The target is a cupin domain-containing protein from Natrinema, possibly just one domain of it. The site is a largely acidic surface of loops, strand segments and a short helix, and the binder is a nanobody, numbered sequentially along its chain.

Target sequence: MTEPLVRRDDEIEYEPVEAADGLEKGVLIADDHGAPNFAIRRFVLAAGGEVPKHTNDVEHEQYVLAGEYTVGIGDEEHDVEAGDSLLIPAGTVHWYRNEGDEPGAFICAVPNGNDEIELLE

Starting nanobody: QVQLVESGGGLVQPGRSLRLSCAASGYTLSSYTIAWYRQAPGKQRELVASIFASGSTKYADSVKGRFTISRDNGKNTVYLQMNSLKPEDTAVYYCNVGALRYWGQGTQVTVSS

Predicted structure:
């Protein structure tokens, strides 16, 4: 159950996120791999992509890997770029928009449990 | 091994058309955003067009109305139809799978009289 694991980059399969446009999700390490407490995912937000306003029941910790894009968190908008870190508290309304010409990408860590997207629109 | 292969480039006169193809082996493209970029000598690489998994498309302003990106999932191929070509469209055109950070080797398009 607690065996060490390395997953190689070419083992990761990406799926489009149905609630969004231009967002693909790759699960890197999660409970299916034996991780008991939280999951790490990589998301890619294509140029012109967007994620509508939503909430999640768990907090999200994010690190921007590439690109520049806009994140709405609560009542504020933030332009983020590679190297930035974000905290999105549980239940906080947030959204994403990439109006640039390059893909954005970020790591997202979430606790195990309910991380389903609850759309507000 | 994943490979992306661009084809369909060439030398054409202004006003003519070309159709570029981006074919993948080792991966199914239908779930990914696929983009075409181009790079002219001495210039930065620029986005030309992209197509999302949903089928939604985006275009650079310089090519809107002239270029069309499309996807044929049955052939695992993405196309760029380039109409009304101009000398300023001269570049190496690259196809890209953004989520996987894969790039093809490029295909040369030259528009000259």
């Amino acid at each position: 159950m607690t065996e060490p694991l390395v997953r190689r980059d070419d083992e990761i399969e990406y799926e489009p996120v149905e609630a969004a446009d231009g967002l693909e999700k790759g699960v890197l390490i999660a409970d299916d791999h034996g991780a008991p407490n939280f999951a790490i995912r990589r998301f890619v937000l294509a140029a012109g992509g967007e994620v509508p306003k939503h909430t999640n029941d768990v907090e999200h910790e994010q690190y921007v890997l590439a690109g520049e894009y806009t994140v709405g968190i609560g009542d504020e908008e933030h332009d983020v770029e590679a190297g930035d870190s974000l905290l999105i508290p549980a239940g906080t309304v947030h959204w994403y928009r990439n109006e640039g010409d390059e893909p954005g990408a970020f790591i997202c860590a979430v606790p195990n449990g309910n991380d389903e997207i609850e759309l507000l629109e | 091994q994943v490979q992306l292969v661009e084809s369909g480039g060439g030398l054409v006169q202004p006003g003519r058309s070309l159709r570029l193809s981006c074919a993948a082996s080792g991966y199914t493209l239908s779930s990914y955003t696929i983009a075409w970029y181009r790079q002219a000598p001495g210039k930065q690489r620029e986005l030309v067009a992209s197509i999302f998994a949903s089928g939604s498309t985006k275009y650079a302003d310089s090519v809107k109305g002239r270029f069309t990106i499309s996807r044929d999932n049955g052939k695992n191929t993405v196309y760029l139809q380039m109409n009304s070509l101009k000398p300023e469209d001269t570049a190496v055109y690259y196809c890209n799978v953004g989520a996987l950070r894969y790039w093809g080797q490029g295909t040369q398009v030259t528009v000259s009289s």

All structures and binding outcomes here come from computation, with nothing measured at the bench. Each mutant is compared with the template, meaning the best design so far.

## Mutant 1: Ser50→Lys and Arg101→Tyr

Let's talk about Ser50→Lys in CDR2 with Arg101→Tyr in CDR3: the pair badly hurts predicted binding. In the template, Ser50 only grazes target Ala47, while Arg101 forms a salt bridge with target Asp9. The mutant has no reliable pose, so losing that bridge is a plausible cause but can't be separated from adding the lysine.

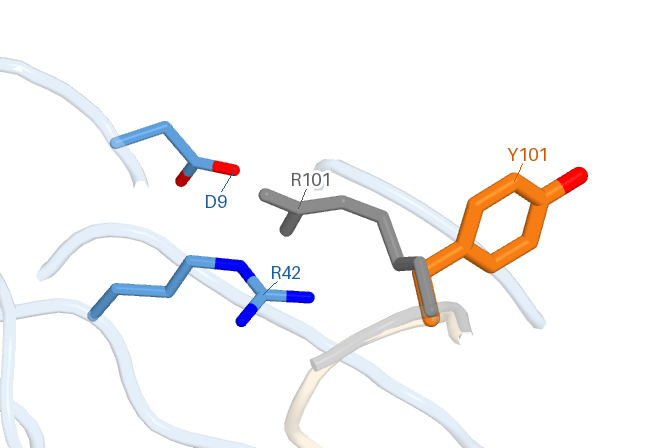
Arg101→Tyr overlaid on the earlier pose, with the old side chain gray, the new one orange, and target Asp9 and Arg42 blue. Throughout, dashed lines are the polar contacts of just the one model drawn; the text goes by what most predictions agree on, which may be fewer bonds.

## Mutant 2: Tyr32→Arg

When it comes to Tyr32→Arg in CDR1, predicted binding gets much worse. The tyrosine rests against target Tyr14, and with arginine there is no trustworthy pose. The starting design may depend on that aromatic contact.

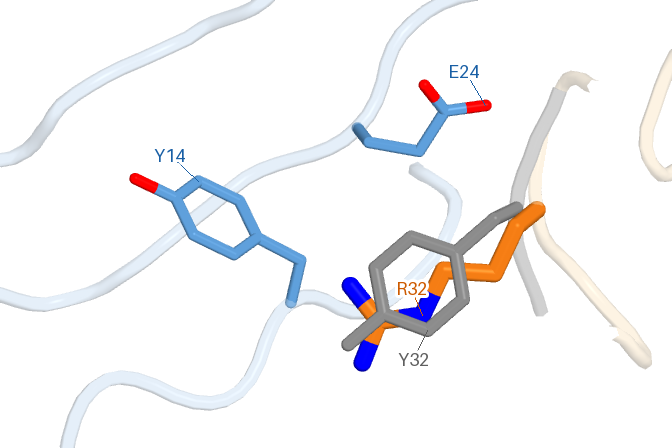
Tyr32→Arg overlaid on the earlier pose, near target Tyr14 and Glu24.

## Mutant 3: Ser56→Arg and Ala99→Asp

Assuming the binder acquires Ser56→Arg in CDR2 and Ala99→Asp in CDR3, the complex is expected to be less stable. Arg56 replaces a hydrogen bond to target Asp21 with salt bridges to Asp21 and Glu50, and Asp99 pairs with target Arg42. But Ala99's packing on target Tyr14 and Val44 goes, along with its backbone hydrogen bond to Arg42 and binder Thr33's bonds to target Glu24. The new charge pairs apparently don't cover those losses.

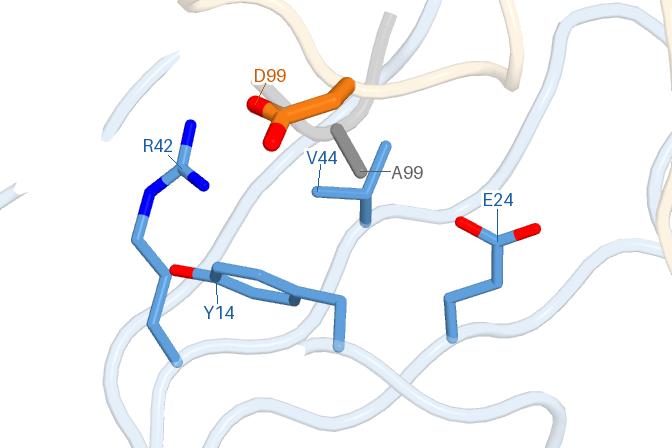
Ala99→Asp among target Tyr14, Glu24, Arg42 and Val44.

## Mutant 4: Ser56→Asp and Gly98→Glu

Ser56→Asp with Gly98→Glu improves predicted binding. In CDR3, Gly98 hardly reaches target Arg42 and Val44, whereas Glu98 lies against target Pro103. Asp56 gives up the hydrogen bond to target Asp21 and packs against it, an unpromising pairing of like charges. The added surface at 98 may be the benefit, but neither change is tested alone. This becomes the template.

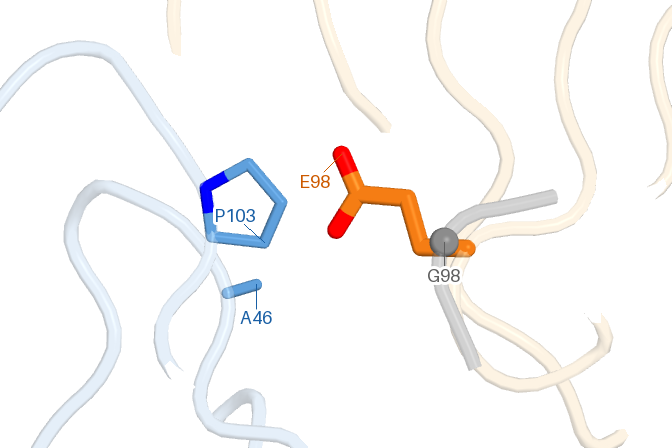
Gly98→Glu beside target Ala46 and Pro103.

## Mutant 5: Phe52→Ile and Lys58→Asn

In the mutant with Phe52→Ile and Lys58→Asn, both in CDR2, the modelled interaction is weakened. Phe52 covers target Asp21, Gly22, Ala46, Gly48 and Gly49, while isoleucine reaches only Asp21 and Gly22. Glycines and alanine leave the backbone exposed, which probably suits a flat ring. Asn58 also trades lysine's salt bridge with target Asp101 for a hydrogen bond to its backbone, so either change could contribute.

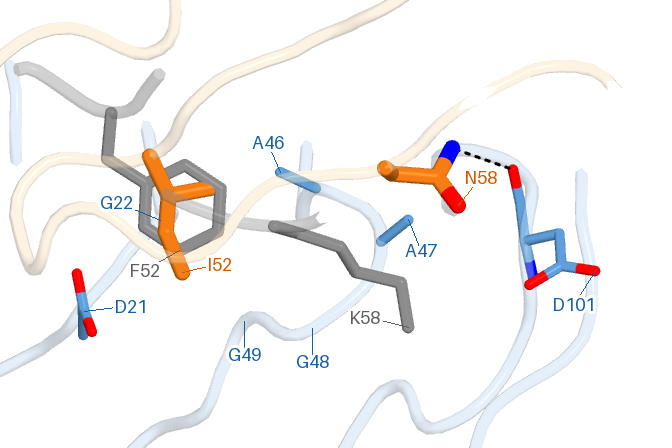
Phe52→Ile and Lys58→Asn near target Asp21, Gly22, Ala46 through Gly49, and Asp101.

## Mutant 6: Phe52→Tyr and Ser54→Asp

Judged against the template, Phe52→Tyr with Ser54→Asp greatly diminishes predicted binding. No dependable pose emerges. Ser54, in CDR2, normally hydrogen-bonds to target Asp21, and aspartate would put another negative charge there, alongside binder Asp56. Tyrosine's hydroxyl might also fit poorly, but these remain guesses.

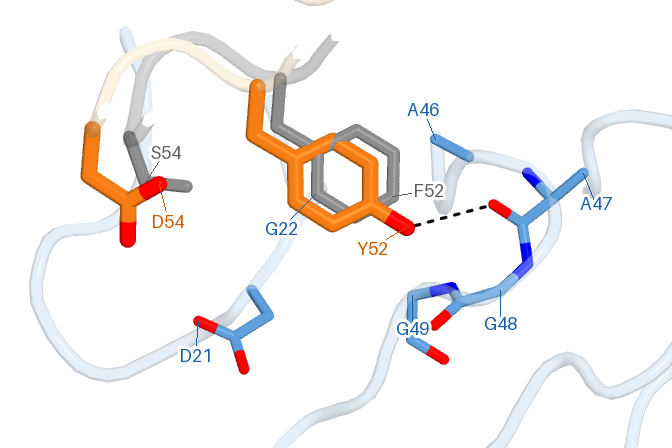
Phe52→Tyr and Ser54→Asp with target Asp21, Gly22 and Ala46 through Gly49.

## Mutant 7: Lys58→His

Take Lys58→His, which helps predicted binding. Lysine touches target Ala47 and forms a salt bridge with target Asp101; histidine drops the bridge and lies against both Ala47 and Gly48. A compact ring may suit this small-residue turn better than a flexible charged chain does. His58 joins the template.

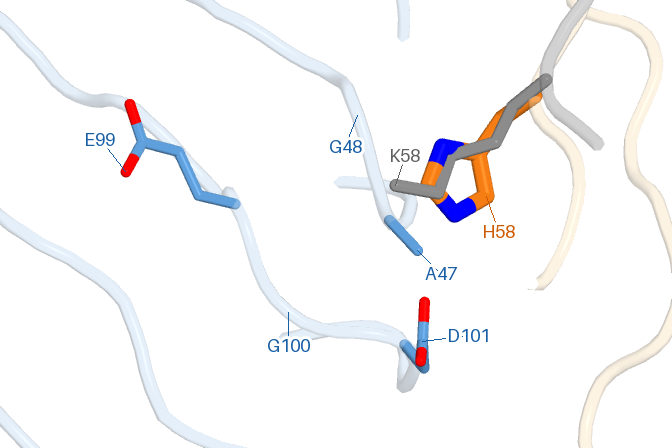
Lys58→His near target Ala47, Gly48 and Asp101.

## Mutant 8: Leu100→Lys

With Leu100→Lys in CDR3, predicted binding stays about where it was. Lysine keeps leucine's packing on target Tyr14 and adds hydrogen bonds to the backbone of target Asp10 and Ile12. The cost of pulling a charged group out of water may offset those bonds. The template keeps leucine.

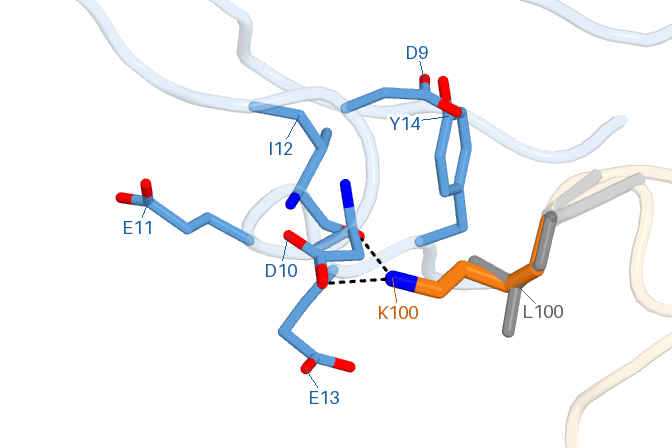
Leu100→Lys beside target Asp10, Ile12 and Tyr14.

## Mutant 9: Tyr32→Ser and Thr33→Ile

If the binder picks up Tyr32→Ser and Thr33→Ile in CDR1, the modelled complex is less stable. Serine loses the packing on target Tyr14 and only brushes Glu24. Ile33 packs on target Gly22, Glu24 and Ala46 and keeps the backbone hydrogen bond to Glu24, but lacks threonine's side-chain bond. Both the shrinkage at 32 and the missing hydroxyl could matter.

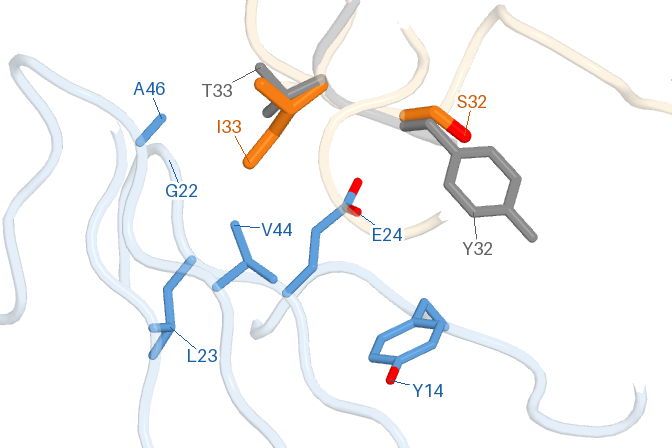
Tyr32→Ser and Thr33→Ile near target Tyr14, Gly22, Glu24 and Ala46.

## Mutant 10: Arg101→Tyr

Arg101→Tyr on its own sharply weakens predicted binding. Arginine bridges to target Asp9 and packs against target Arg42 despite their like charges, while tyrosine makes no lasting contact. This isolates one change from mutant 1 and suggests it could account for that result by itself.

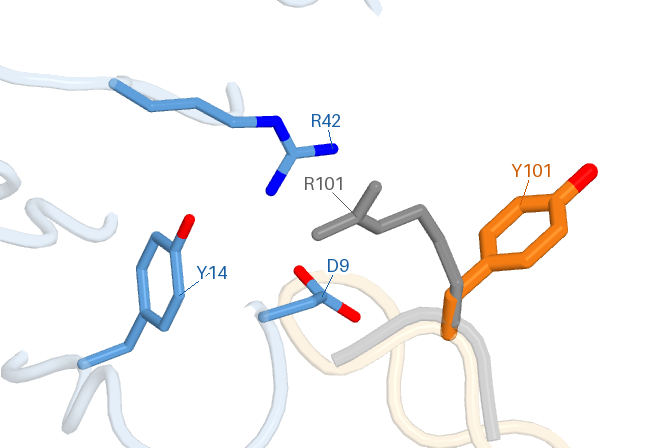
Arg101→Tyr with target Asp9, Tyr14 and Arg42.

## Mutant 11: Thr33→Val and Ala53→Ser

In the Thr33→Val and Ala53→Ser mutant, the predicted interaction is roughly preserved. Valine keeps the backbone bond to target Glu24 and packs on Glu24 and Ala46, while Ser53 in CDR2 touches target Pro16 as alanine does. Threonine's hydroxyl therefore looks dispensable here, which casts more suspicion on Ser32 or isoleucine's bulk in mutant 9. Neither change is carried forward.

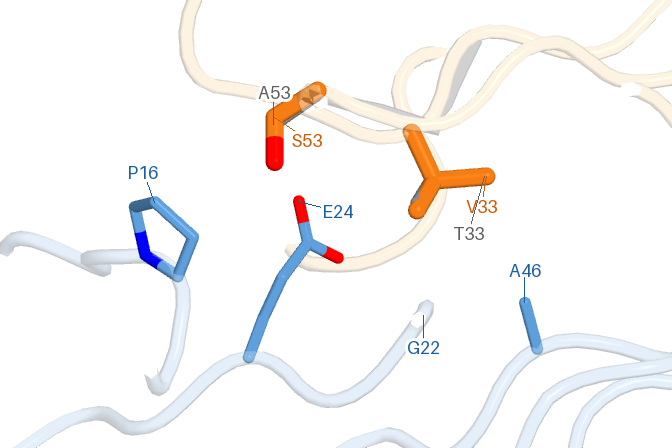
Thr33→Val and Ala53→Ser near target Pro16, Glu24 and Ala46.

## Mutant 12: Tyr32→Arg and Asp56→Glu

Relative to the template, Tyr32→Arg with Asp56→Glu confers much poorer predicted binding. Arg32 exchanges packing on target Tyr14 for a hydrogen bond to its backbone and a salt bridge with target Glu15. Glu56 stays near the like charge of target Asp21 but no longer packs on it, and binder Thr33 loses its side-chain bond to target Glu24. These contacts don't readily explain so large a drop.

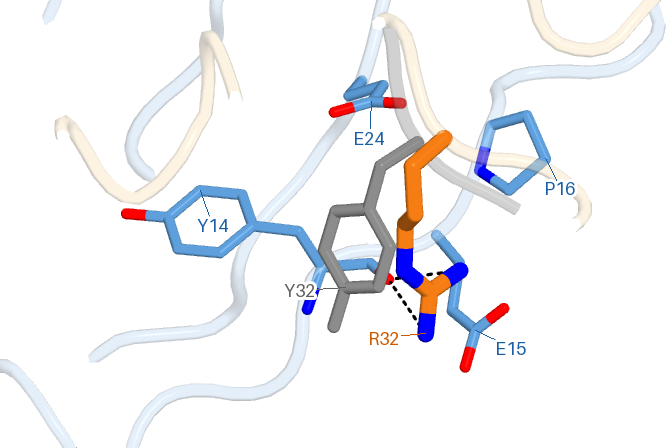
Tyr32→Arg near target Tyr14, Glu15, Pro16 and Glu24.

## Mutant 13: Arg101→Lys

Consider Arg101→Lys, which is predicted to hurt binding severely. Lysine retains the salt bridge with target Asp9 but loses the packing against target Arg42, while still sitting near its charge. So positive charge alone isn't enough. Arginine's flat guanidinium group can stack against another arginine, which may be what both lysine and tyrosine fail to reproduce here.

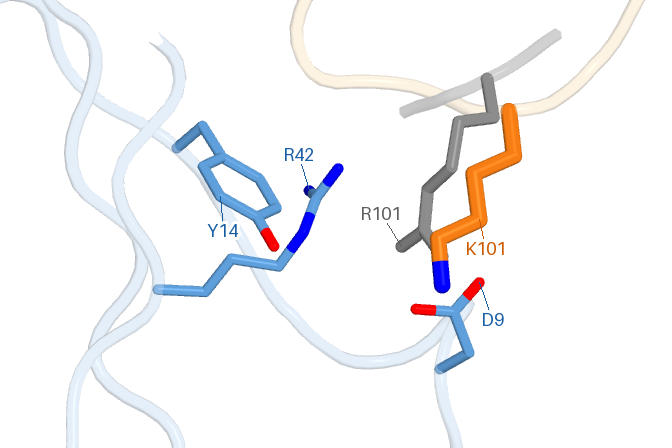
Arg101→Lys with target Asp9, Tyr14 and Arg42.

## Mutant 14: Phe52→Leu and Leu100→Ser

As for Phe52→Leu with Leu100→Ser, predicted binding gets far worse. Leu52 still reaches target Asp21, Gly22 and Ala46 but leaves Gly48 and Gly49 uncovered. Ser100 loses target Tyr14 and finds no stable replacement. Packing thins at two separate patches, and the blame can't be divided between them.

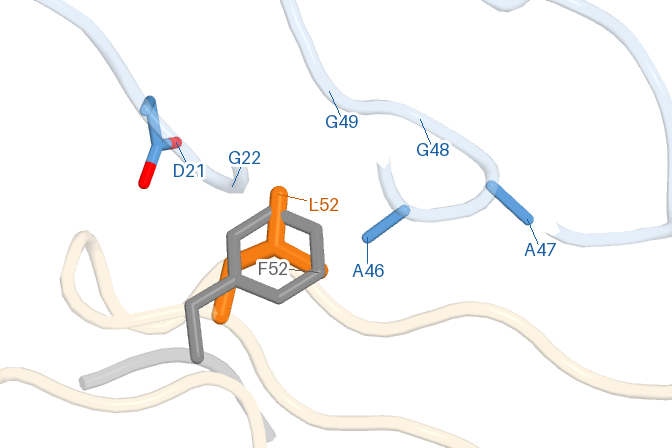
Phe52→Leu against target Asp21, Gly22 and Ala46 through Gly49.

## Mutant 15: Ser31→Gly and Ala53→Arg

Given Ser31→Gly in CDR1 and Ala53→Arg, the complex is expected to be far less stable. Position 31 only skims target Pro16 and Glu24 either way. Arg53 keeps the Pro16 contact and adds a salt bridge with target Glu18, plus hydrogen bonds to the backbone of Val17, Glu18 and Ala20. The contacts look richer and don't explain the result; crowding from arginine or a floppier CDR1 are possibilities.

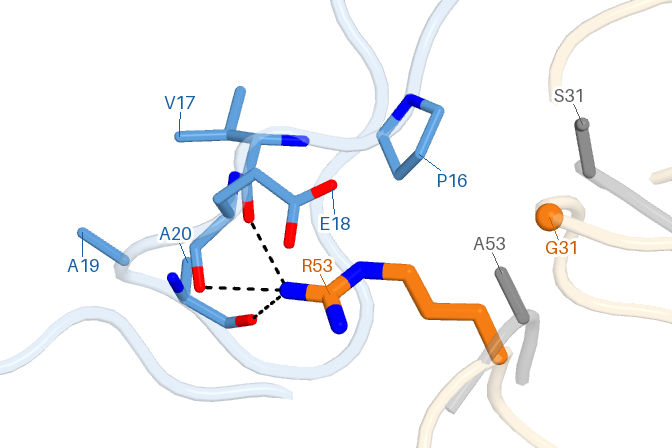
Ser31→Gly and Ala53→Arg along target Pro16 through Ala20.

## Mutant 16: Tyr32→Arg and Leu100→Lys

Tyr32→Arg with Leu100→Lys strengthens predicted binding. Arg32 leaves target Tyr14 and forms a salt bridge with target Glu15, while Lys100 keeps packing on Tyr14 and bonds to the backbone of target Asp10 and Ile12. Lys100 alone is about neutral, and Arg32 fares poorly in mutants 2 and 12, which both have Leu100. Perhaps lysine secures this stretch of the target enough to make the tyrosine expendable. Both changes are kept.

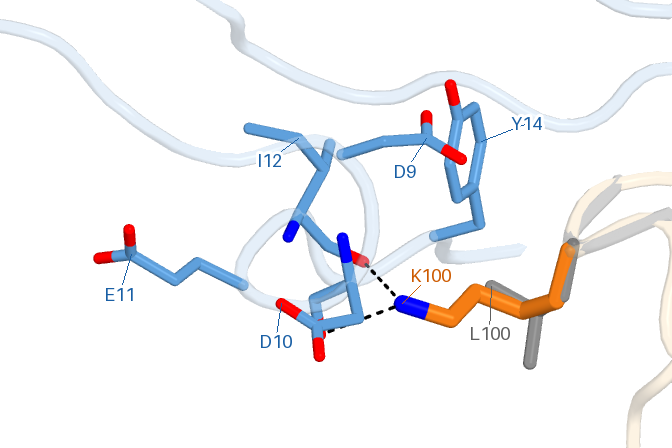
Leu100→Lys beside target Asp10, Ile12 and Tyr14.

## The resulting design

Mutant 16 is the best overall, carrying Tyr32→Arg, Ser56→Asp, Lys58→His, Gly98→Glu and Leu100→Lys. Its interface is modelled with confidence, and its predicted binding is far better than that of the starting nanobody.

Final sequence: QVQLVESGGGLVQPGRSLRLSCAASGYTLSSRTIAWYRQAPGKQRELVASIFASGDTHYADSVKGRFTISRDNGKNTVYLQMNSLKPEDTAVYYCNVEAKRYWGQGTQVTVSS

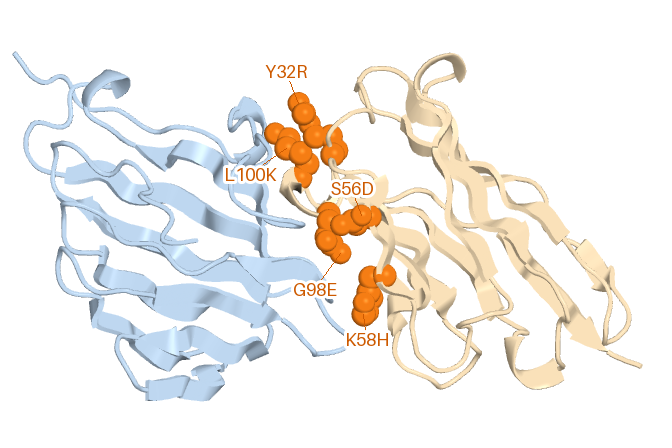
The whole final complex, with the target pale blue, the binder pale orange and the side chains that differ from the start as orange spheres.

## What this target wants

In CDR3, the predictions most clearly favor Arg101, pairing with target Asp9 beside Arg42. They also favor keeping a small Ala99 against target Tyr14, and a side chain at 100 long enough to pack on that same tyrosine. Glu98, touching target Pro103, is supported only together with Asp56.

In CDR2, they favor flat rings over the target's glycine- and alanine-rich turn, namely Phe52 and His58, although Phe52 is only ever replaced alongside another change. Position 53 accepts alanine or serine against target Pro16, and Ser54 supplies a hydrogen bond to target Asp21.

In CDR1, threonine or valine at 33 holds the backbone bond to target Glu24. Position 32 does best as arginine reaching target Glu15 when Lys100 is present, and otherwise as tyrosine.

The predictions argue against replacing Arg101, even with lysine, against thinning the packing at 52 and 100, and against adding charges merely because a partner is nearby. On this surface, an extra salt bridge seems to pay only when the surrounding fit survives.